# Side-chain changes in a minibinder against a MarR family regulator

A largely helical protein surface that mixes leucines and aromatic rings with arginines and amides poses a double problem: a binder must cover the nonpolar groups without depriving their polar neighbours of partners. The surface here belongs to a MarR family transcriptional regulator from Rhodobacterales, and the binder has 65 residues. All structures and binding outcomes described below come from computation, not from measurement.

Target sequence: MGEAATKSDRQQNQTRLWLNILRLHGLVFGDLNRQLLDETGLSLAKFDAMAQLARNPDGLSMGKLSGALKVTNGNVSGLVNRLIKDGMVVKAMSADDRRSFSAKLTDAGLTTFKQASEAHNRILAELLRAVSDQDMVEASAALRGILESMQTGASLD

Starting binder: MSSDEEAYDRLLEAFEDLYEEVMSAVDKNEDIDKGLKILEEMYEALFGAQYGEIDPEELLRKFFN

Co-folded model of the target and the binder:
Amino acid sequence: MGEAATKSDRQQNQTRLWLNILRLHGLVFGDLNRQLLDETGLSLAKFDAMAQLARNPDGLSMGKLSGALKVTNGNVSGLVNRLIKDGMVVKAMSADDRRSFSAKLTDAGLTTFKQASEAHNRILAELLRAVSDQDMVEASAALRGILESMQTGASLD
Amino acid sequence: MSSDEEAYDRLLEAFEDLYEEVMSAVDKNEDIDKGLKILEEMYEALFGAQYGEIDPEELLRKFFN
Repeated sequence: MGEAATKSDRQQNQTRLWLNILRLHGLVFGDLNRQLLDETGLSLAKFDAMAQLARNPDGLSMGKLSGALKVTNGNVSGLVNRLIKDGMVVKAMSADDRRSFSAKLTDAGLTTFKQASEAHNRILAELLRAVSDQDMVEASAALRGILESMQTGASLD
Repeated sequence: MSSDEEAYDRLLEAFEDLYEEVMSAVDKNEDIDKGLKILEEMYEALFGAQYGEIDPEELLRKFFN
């Protein structure tokens, strides 16, 4: 233990992994959001919310939408209000709870989402164009293995 | 390009620059605690700016003034 003041190889690898996750997500997210907004008028946030609503044509409550997007209820309410102003979403009274409202896509919202989905897929493909199929497969497998290990470890705790 | 888009791009570029600095420090086994904390805060701010809850110009002032 001649380096008690220095970090171990494991600690360095943990930090590198974390930094690479932050950078990769930040790069992909930033470019995808910018280009999607430029081409379609939808931010990635709006697109992601509309994707959840497209999967749930009868609508989602603010709580369910917030959970699906992994953001706070306050952030979701503001996002939904902007989508209503854009004509993409309407509020409807929830069938399960008349004291709450569900958000659902309008017909214009669904049409806009389908067109934006095509742009989203093309932009993502362009961002990853220089990444080999082998690197994608290996990285995806490694990330899945890490996630599975974290879930197994959490279950044993 | 709007003022908000310019501020977002500047914040992302600064995040990338700090990432390179912190990663270099990791490779040299140097103290990274302060740099890593700032980098994590910038990342969380970039995510919040997407949802319109944080003004990108305020974020630039927070991290660079």

Each variant is compared with the reference, the best design up to that point. The first reference is the starting binder, for which no binding mode can be modelled reliably.

## The surface around target F29 and R34

E5→M/L12→M, both in the binder's first helix, gives a predicted gain. A defined complex emerges, with M5 lying against target R34 and M12 just grazing target G26. Methionine's flexible, nonpolar chain may suit the aliphatic stem of an arginine, but there is no earlier pose for comparison and neither change is tested alone. Both are carried forward.

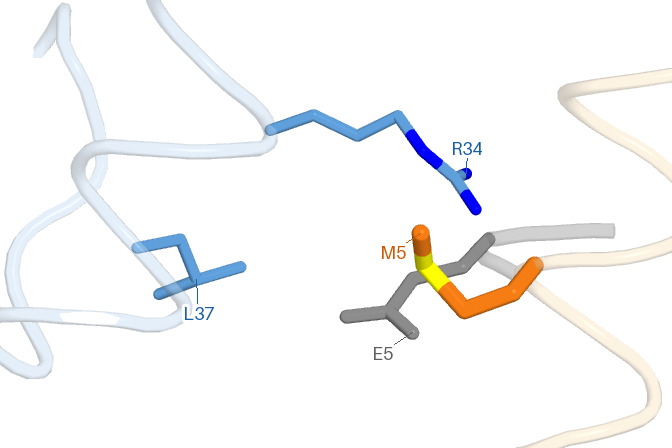
E5→M near target R34 and L37, with the old side chain in gray, the new one in orange and target residues in blue. The close-ups each come from a single predicted structure, whose polar contacts are dashed; only those that persist from model to model count as bonds in the text.

With Q50→V, in the second helix, predicted affinity rises. The glutamine rests on target F29, whereas valine meets both F29 and N33, suggesting that a compact nonpolar group fits better beside the ring. Elsewhere, binder M12 settles onto target G26 and L27, and binder F15 onto target L22. Binder F47 leaves target G26, and the backbone of binder Y51 loses a hydrogen bond to target R82. This variant becomes the reference.

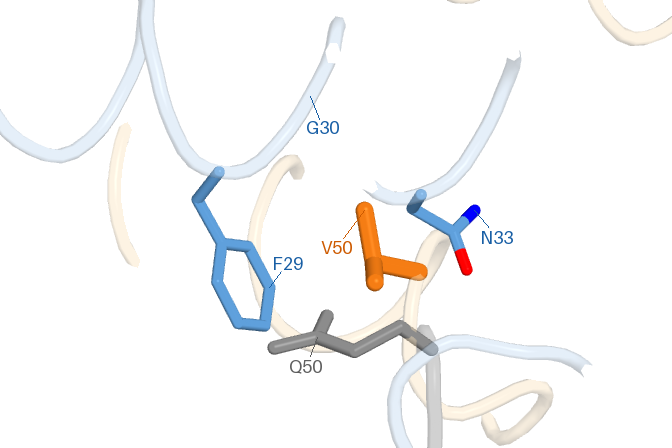
Q50→V with target F29, G30 and N33.

## The two ends of the interface

V26→G/V50→P brings a large predicted loss. In the reference, binder V26 sits against target Q12, T15 and R16 and hydrogen-bonds to Q12 through its backbone, while V50 covers target F29 and N33. The variant has no dependable pose. Glycine removes a packing side chain and proline removes a backbone hydrogen-bond donor, so either could disturb its helix.

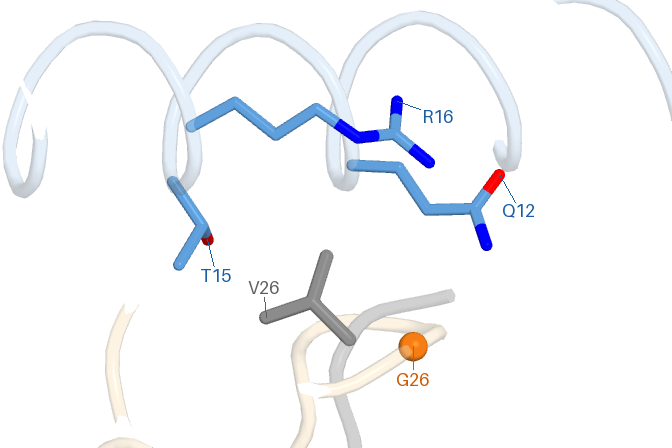
V26→G, laid onto the earlier design's pose, with target Q12, T15 and R16.

For Y51→V/E53→W, predicted affinity falls sharply. Binder Y51 contacts target F29, A45 and V71 and hydrogen-bonds to D48, and the loop residue E53 hydrogen-bonds to target N75. Valine has neither the reach nor the hydroxyl of tyrosine, and tryptophan replaces a carboxylate with a bulky ring. Either may explain why the complex is no longer well defined.

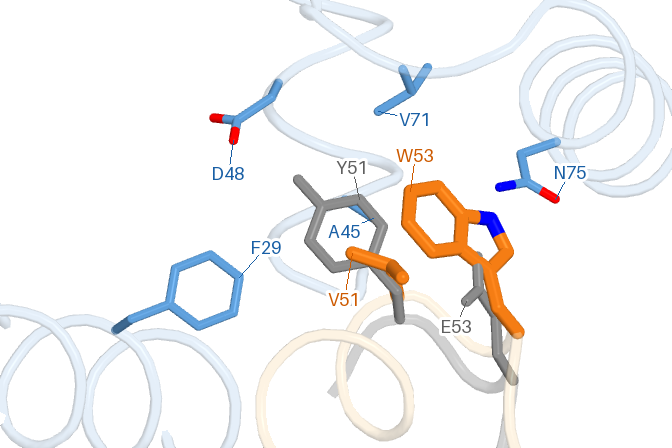
Y51→V/E53→W with target F29, A45, D48, V71 and N75.

## The face spanning target W18 to G30

E16→D/Y19→E is predicted to weaken binding greatly. In the reference's first helix, E16 forms a salt bridge with target R23, and Y19 lies across target L19 and R23 while hydrogen-bonding to N20. The variant cannot be placed with confidence. Aspartate keeps the charge but shortens its reach, and glutamate at position 19 would put a charge where a ring covers a leucine.

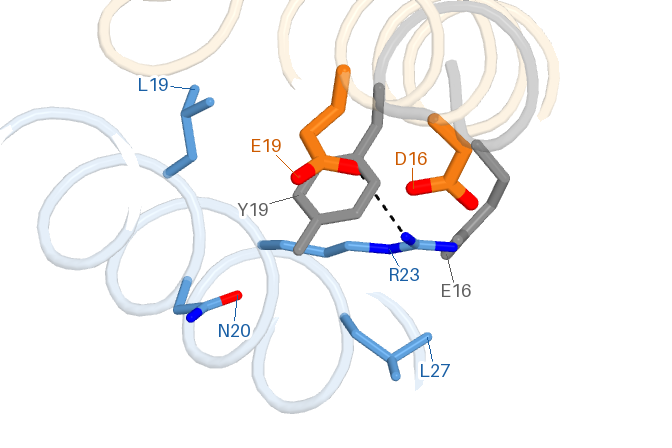
E16→D/Y19→E with target L19, N20, R23 and L27.

Y8→K, also in the first helix, is predicted to be severely damaging. The tyrosine rests on target G30, and with lysine no reliable pose remains. Glycine leaves the helix backbone exposed, and a flat ring probably covers it much better than a mobile, charged chain can.

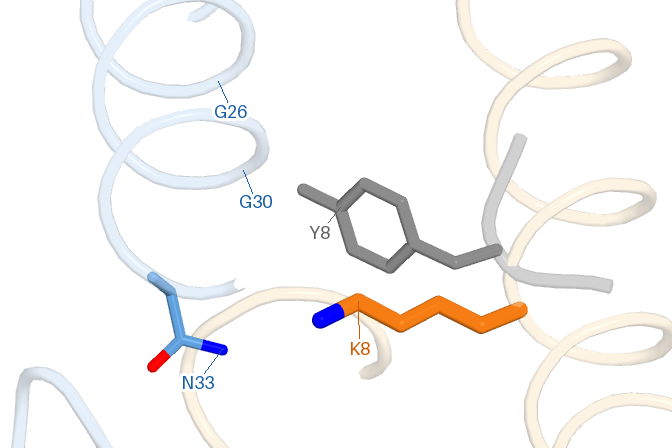
Y8→K with target G26, G30 and N33.

F47→Y, in the second helix, is predicted to be tolerated, with essentially no change in affinity. Phenylalanine contacts target H25, F29 and V71. Tyrosine keeps F29 and hydrogen-bonds to the backbone of target L69, while binder E53 gains a hydrogen bond to the backbone of target T72. The new polar contacts may simply offset the lost packing, and the reference keeps F47.

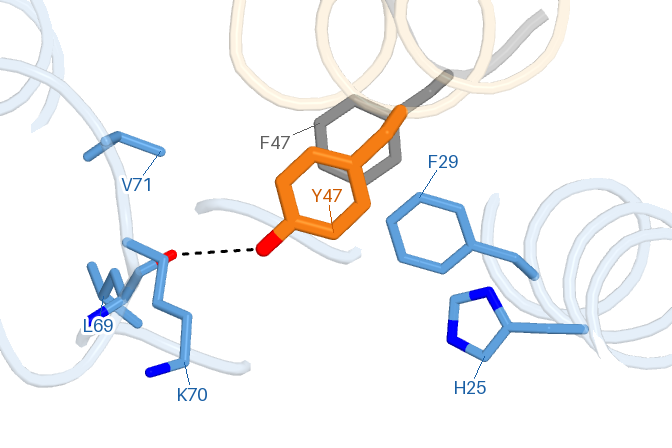
F47→Y with target H25, F29, L69, K70 and V71.

Predicted affinity decreases with V22→A/F47→L. Binder V22, in the first helix, touches target L19, and F47 sits among target H25, F29 and V71. Both replacements trim nonpolar surface, and the variant lacks a trustworthy pose, but the loss cannot be assigned to either one.

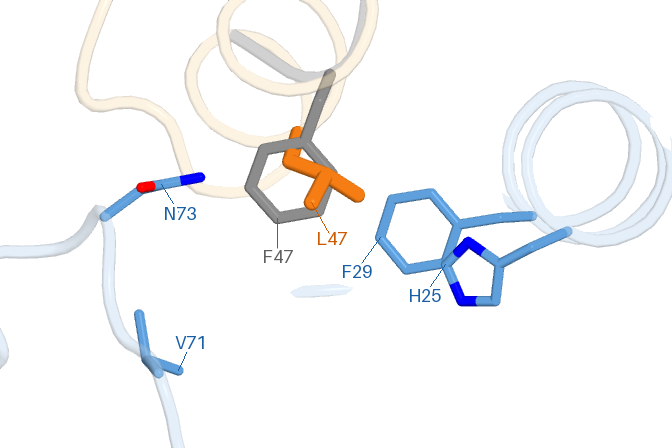
F47→L with target H25, F29, V71 and N73.

L39→I/E40→A, at adjacent positions in the second helix, produces a large predicted loss. L39 lies against target L19, and E40 hydrogen-bonds to target W18. Isoleucine branches closer to the backbone and may fit less well, while alanine cannot accept a hydrogen bond from the indole. No clear binding mode survives to distinguish these explanations.

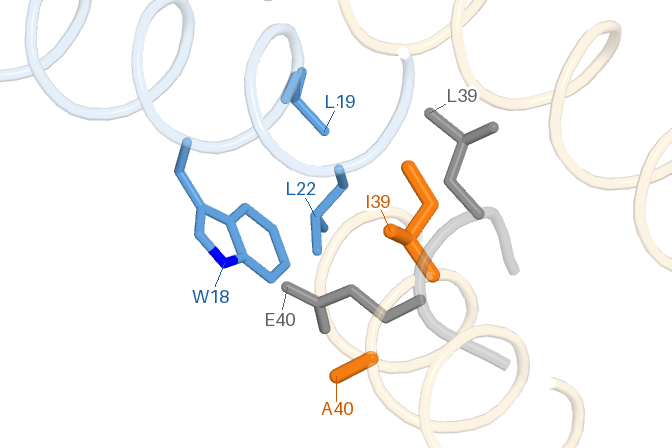
L39→I/E40→A with target W18, L19 and L22.

N29→G/Y43→H is predicted to strengthen binding substantially. In the binder's connecting loop, N29 only brushes target S8 and Q12, and glycine retains a faint contact with Q12. In the second helix, histidine does what tyrosine did, meeting target L22 and H25 and hydrogen-bonding to H25. New hydrogen bonds join binder Y8 to the backbone of target G30, and the backbone of binder Y51 to target N75.

The nearly unchanged local contacts do not account for so large an effect. A smaller ring or a more flexible loop might let the helices seat better, and both changes enter the reference.

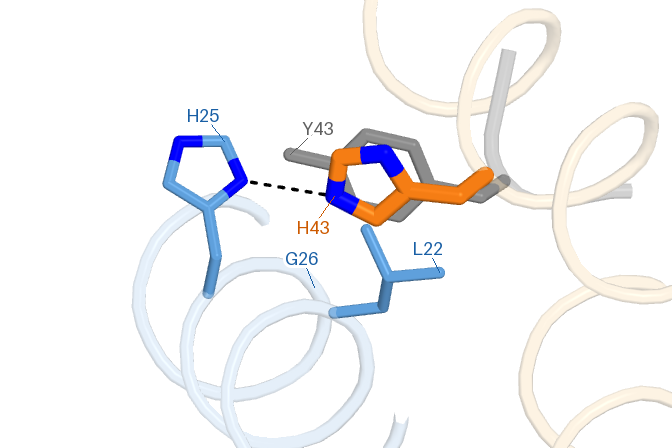
Y43→H with target L22, H25 and G26.

With Y19→A, predicted affinity drops steeply. Alanine still touches target R23 but gives up tyrosine's packing on target L19 and its hydrogen bond to N20. Binder Y8 also loses a hydrogen bond to the backbone of target G26, M12 leaves target L27, and M23 leaves target R16. New contacts from M12 to target G30 and from E40 to target W18 evidently do not compensate. This single change suggests that the tyrosine helps position the whole first helix.

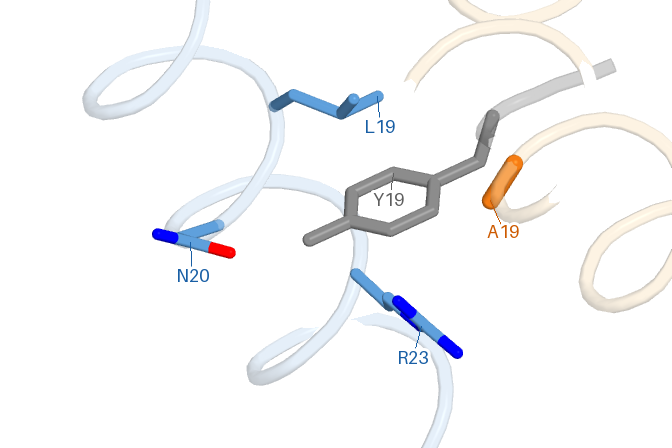
Y19→A with target L19, N20 and R23.

M1→Q/E16→Q is predicted to be highly damaging. Neither residue at the binder's N-terminus engages the target consistently. Q16 still lies against target R23, but a neutral hydrogen bond replaces the salt bridge. Binder M12 shifts from target G26 and L27 to G30, and at target G26 binder Y8 loses its hydrogen bond while binder L46 gains a contact. The lost charge is the likelier cause, although it is not tested alone.

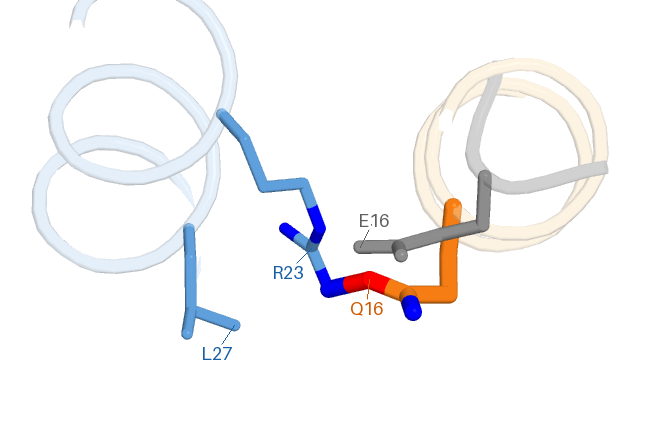
E16→Q with target R23 and L27.

## The patch around target L22, H25 and F29

F15→D/H43→T leads to a marked fall in predicted affinity. Binder F15 reaches from the first helix to target L22 and R23, and H43 meets L22 and H25 from the second. The variant has no credible pose. Both rings over the leucine are gone, and although aspartate might pair with the arginine, burying it beside L22 would probably be costly.

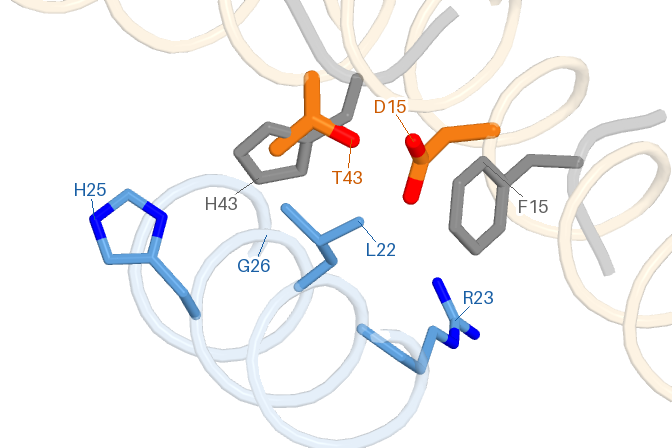
F15→D/H43→T with target L22, R23, H25 and G26.

F15→Y/F47→I is predicted to weaken binding considerably. Y15 hydrogen-bonds to the backbone of target L22 but loses phenylalanine's packing on L22 and R23, and binder H43 also gains a hydrogen bond to that backbone. F47 contacts target F29 and V71 in the current reference, whereas isoleucine contacts H25 and F29. Binder L36 and L39 both leave target L19, and Y8 loses its hydrogen bond to target G26. The added hydroxyl may displace the helices, though a contribution from isoleucine cannot be excluded.

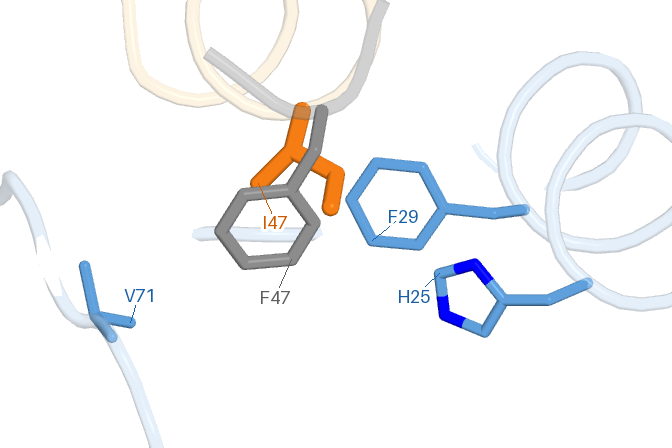
F47→I with target H25, F29 and V71.

F47→V is predicted to be advantageous. Valine keeps the contact with target F29 and gives up the one with V71, so the contacts alone do not explain the gain. An aromatic ring is evidently unnecessary here. No simple size rule follows, because leucine and isoleucine appear only alongside other changes, in variants with predicted losses. V47 is carried forward.

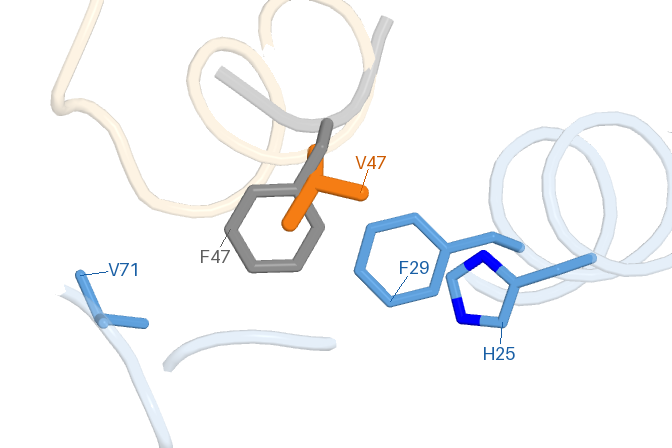
F47→V with target H25, F29 and V71.

E40→V/G52→Q results in a predicted loss. Valine forfeits glutamate's hydrogen bond to target W18 and only skims W18 and L22. In the loop after the second helix, Q52 rests on target N75, which glycine hardly reaches. Binder Y8 gains contact with target F29, and binder E53 trades packing on target V71 for a salt bridge with R82. The missing bond to W18 or the loss of glycine's flexibility may outweigh these additions, and the reference is unchanged.

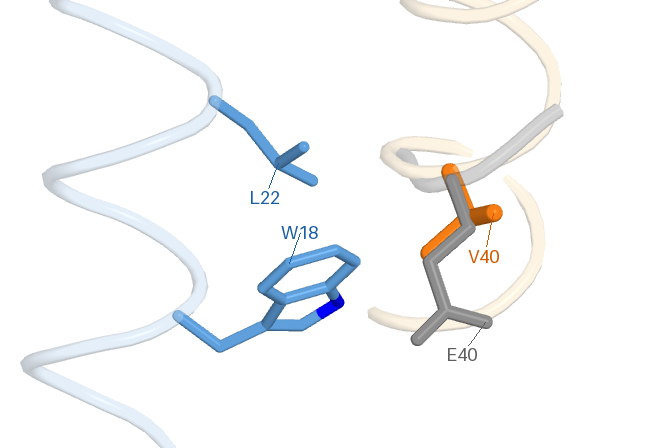
E40→V with target W18 and L22.

## What the predictions favor

The best design combines E5→M/L12→M/N29→G/Y43→H/F47→V/Q50→V. It has a confidently modelled interface and a large predicted gain over the start.

Final binder: MSSDMEAYDRLMEAFEDLYEEVMSAVDKGEDIDKGLKILEEMHEALVGAVYGEIDPEELLRKFFN

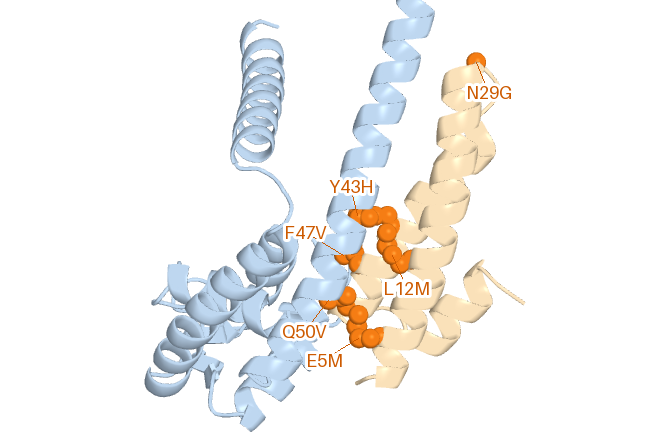
The final complex, with the target in pale blue, the binder in pale orange and side chains that differ from the start as orange spheres.

On the first helix, the predictions favor aromatic rings at binder Y8, over target G30, and Y19, across target L19 and R23. These are the positions where single changes give large predicted losses. Paired changes give less direct support to methionines at 5 and 12, phenylalanine at 15 and a glutamate at 16 to pair with target R23. Binder V22, M23, V26, I32, L36 and L39 supply nonpolar packing along target Q12 to L19, while D9, E20 and D27 form modelled salt bridges with target R34, R23 and R16, respectively.

On the second helix, the predictions favor compact valines at 47 and 50 against target F29. They also support side chains able to hydrogen-bond at E40, H43 and Y51, facing target W18, H25 and D48, though that evidence comes from paired changes.

The changes to avoid are those that replace the rings at 8 or 19 with small or charged groups. Neutralizing E16, making position 15 polar, or placing glycine or proline at helical contacts also appears risky. In these predictions, an added hydrogen bond or salt bridge does not by itself improve a design, particularly when it comes at the expense of existing packing.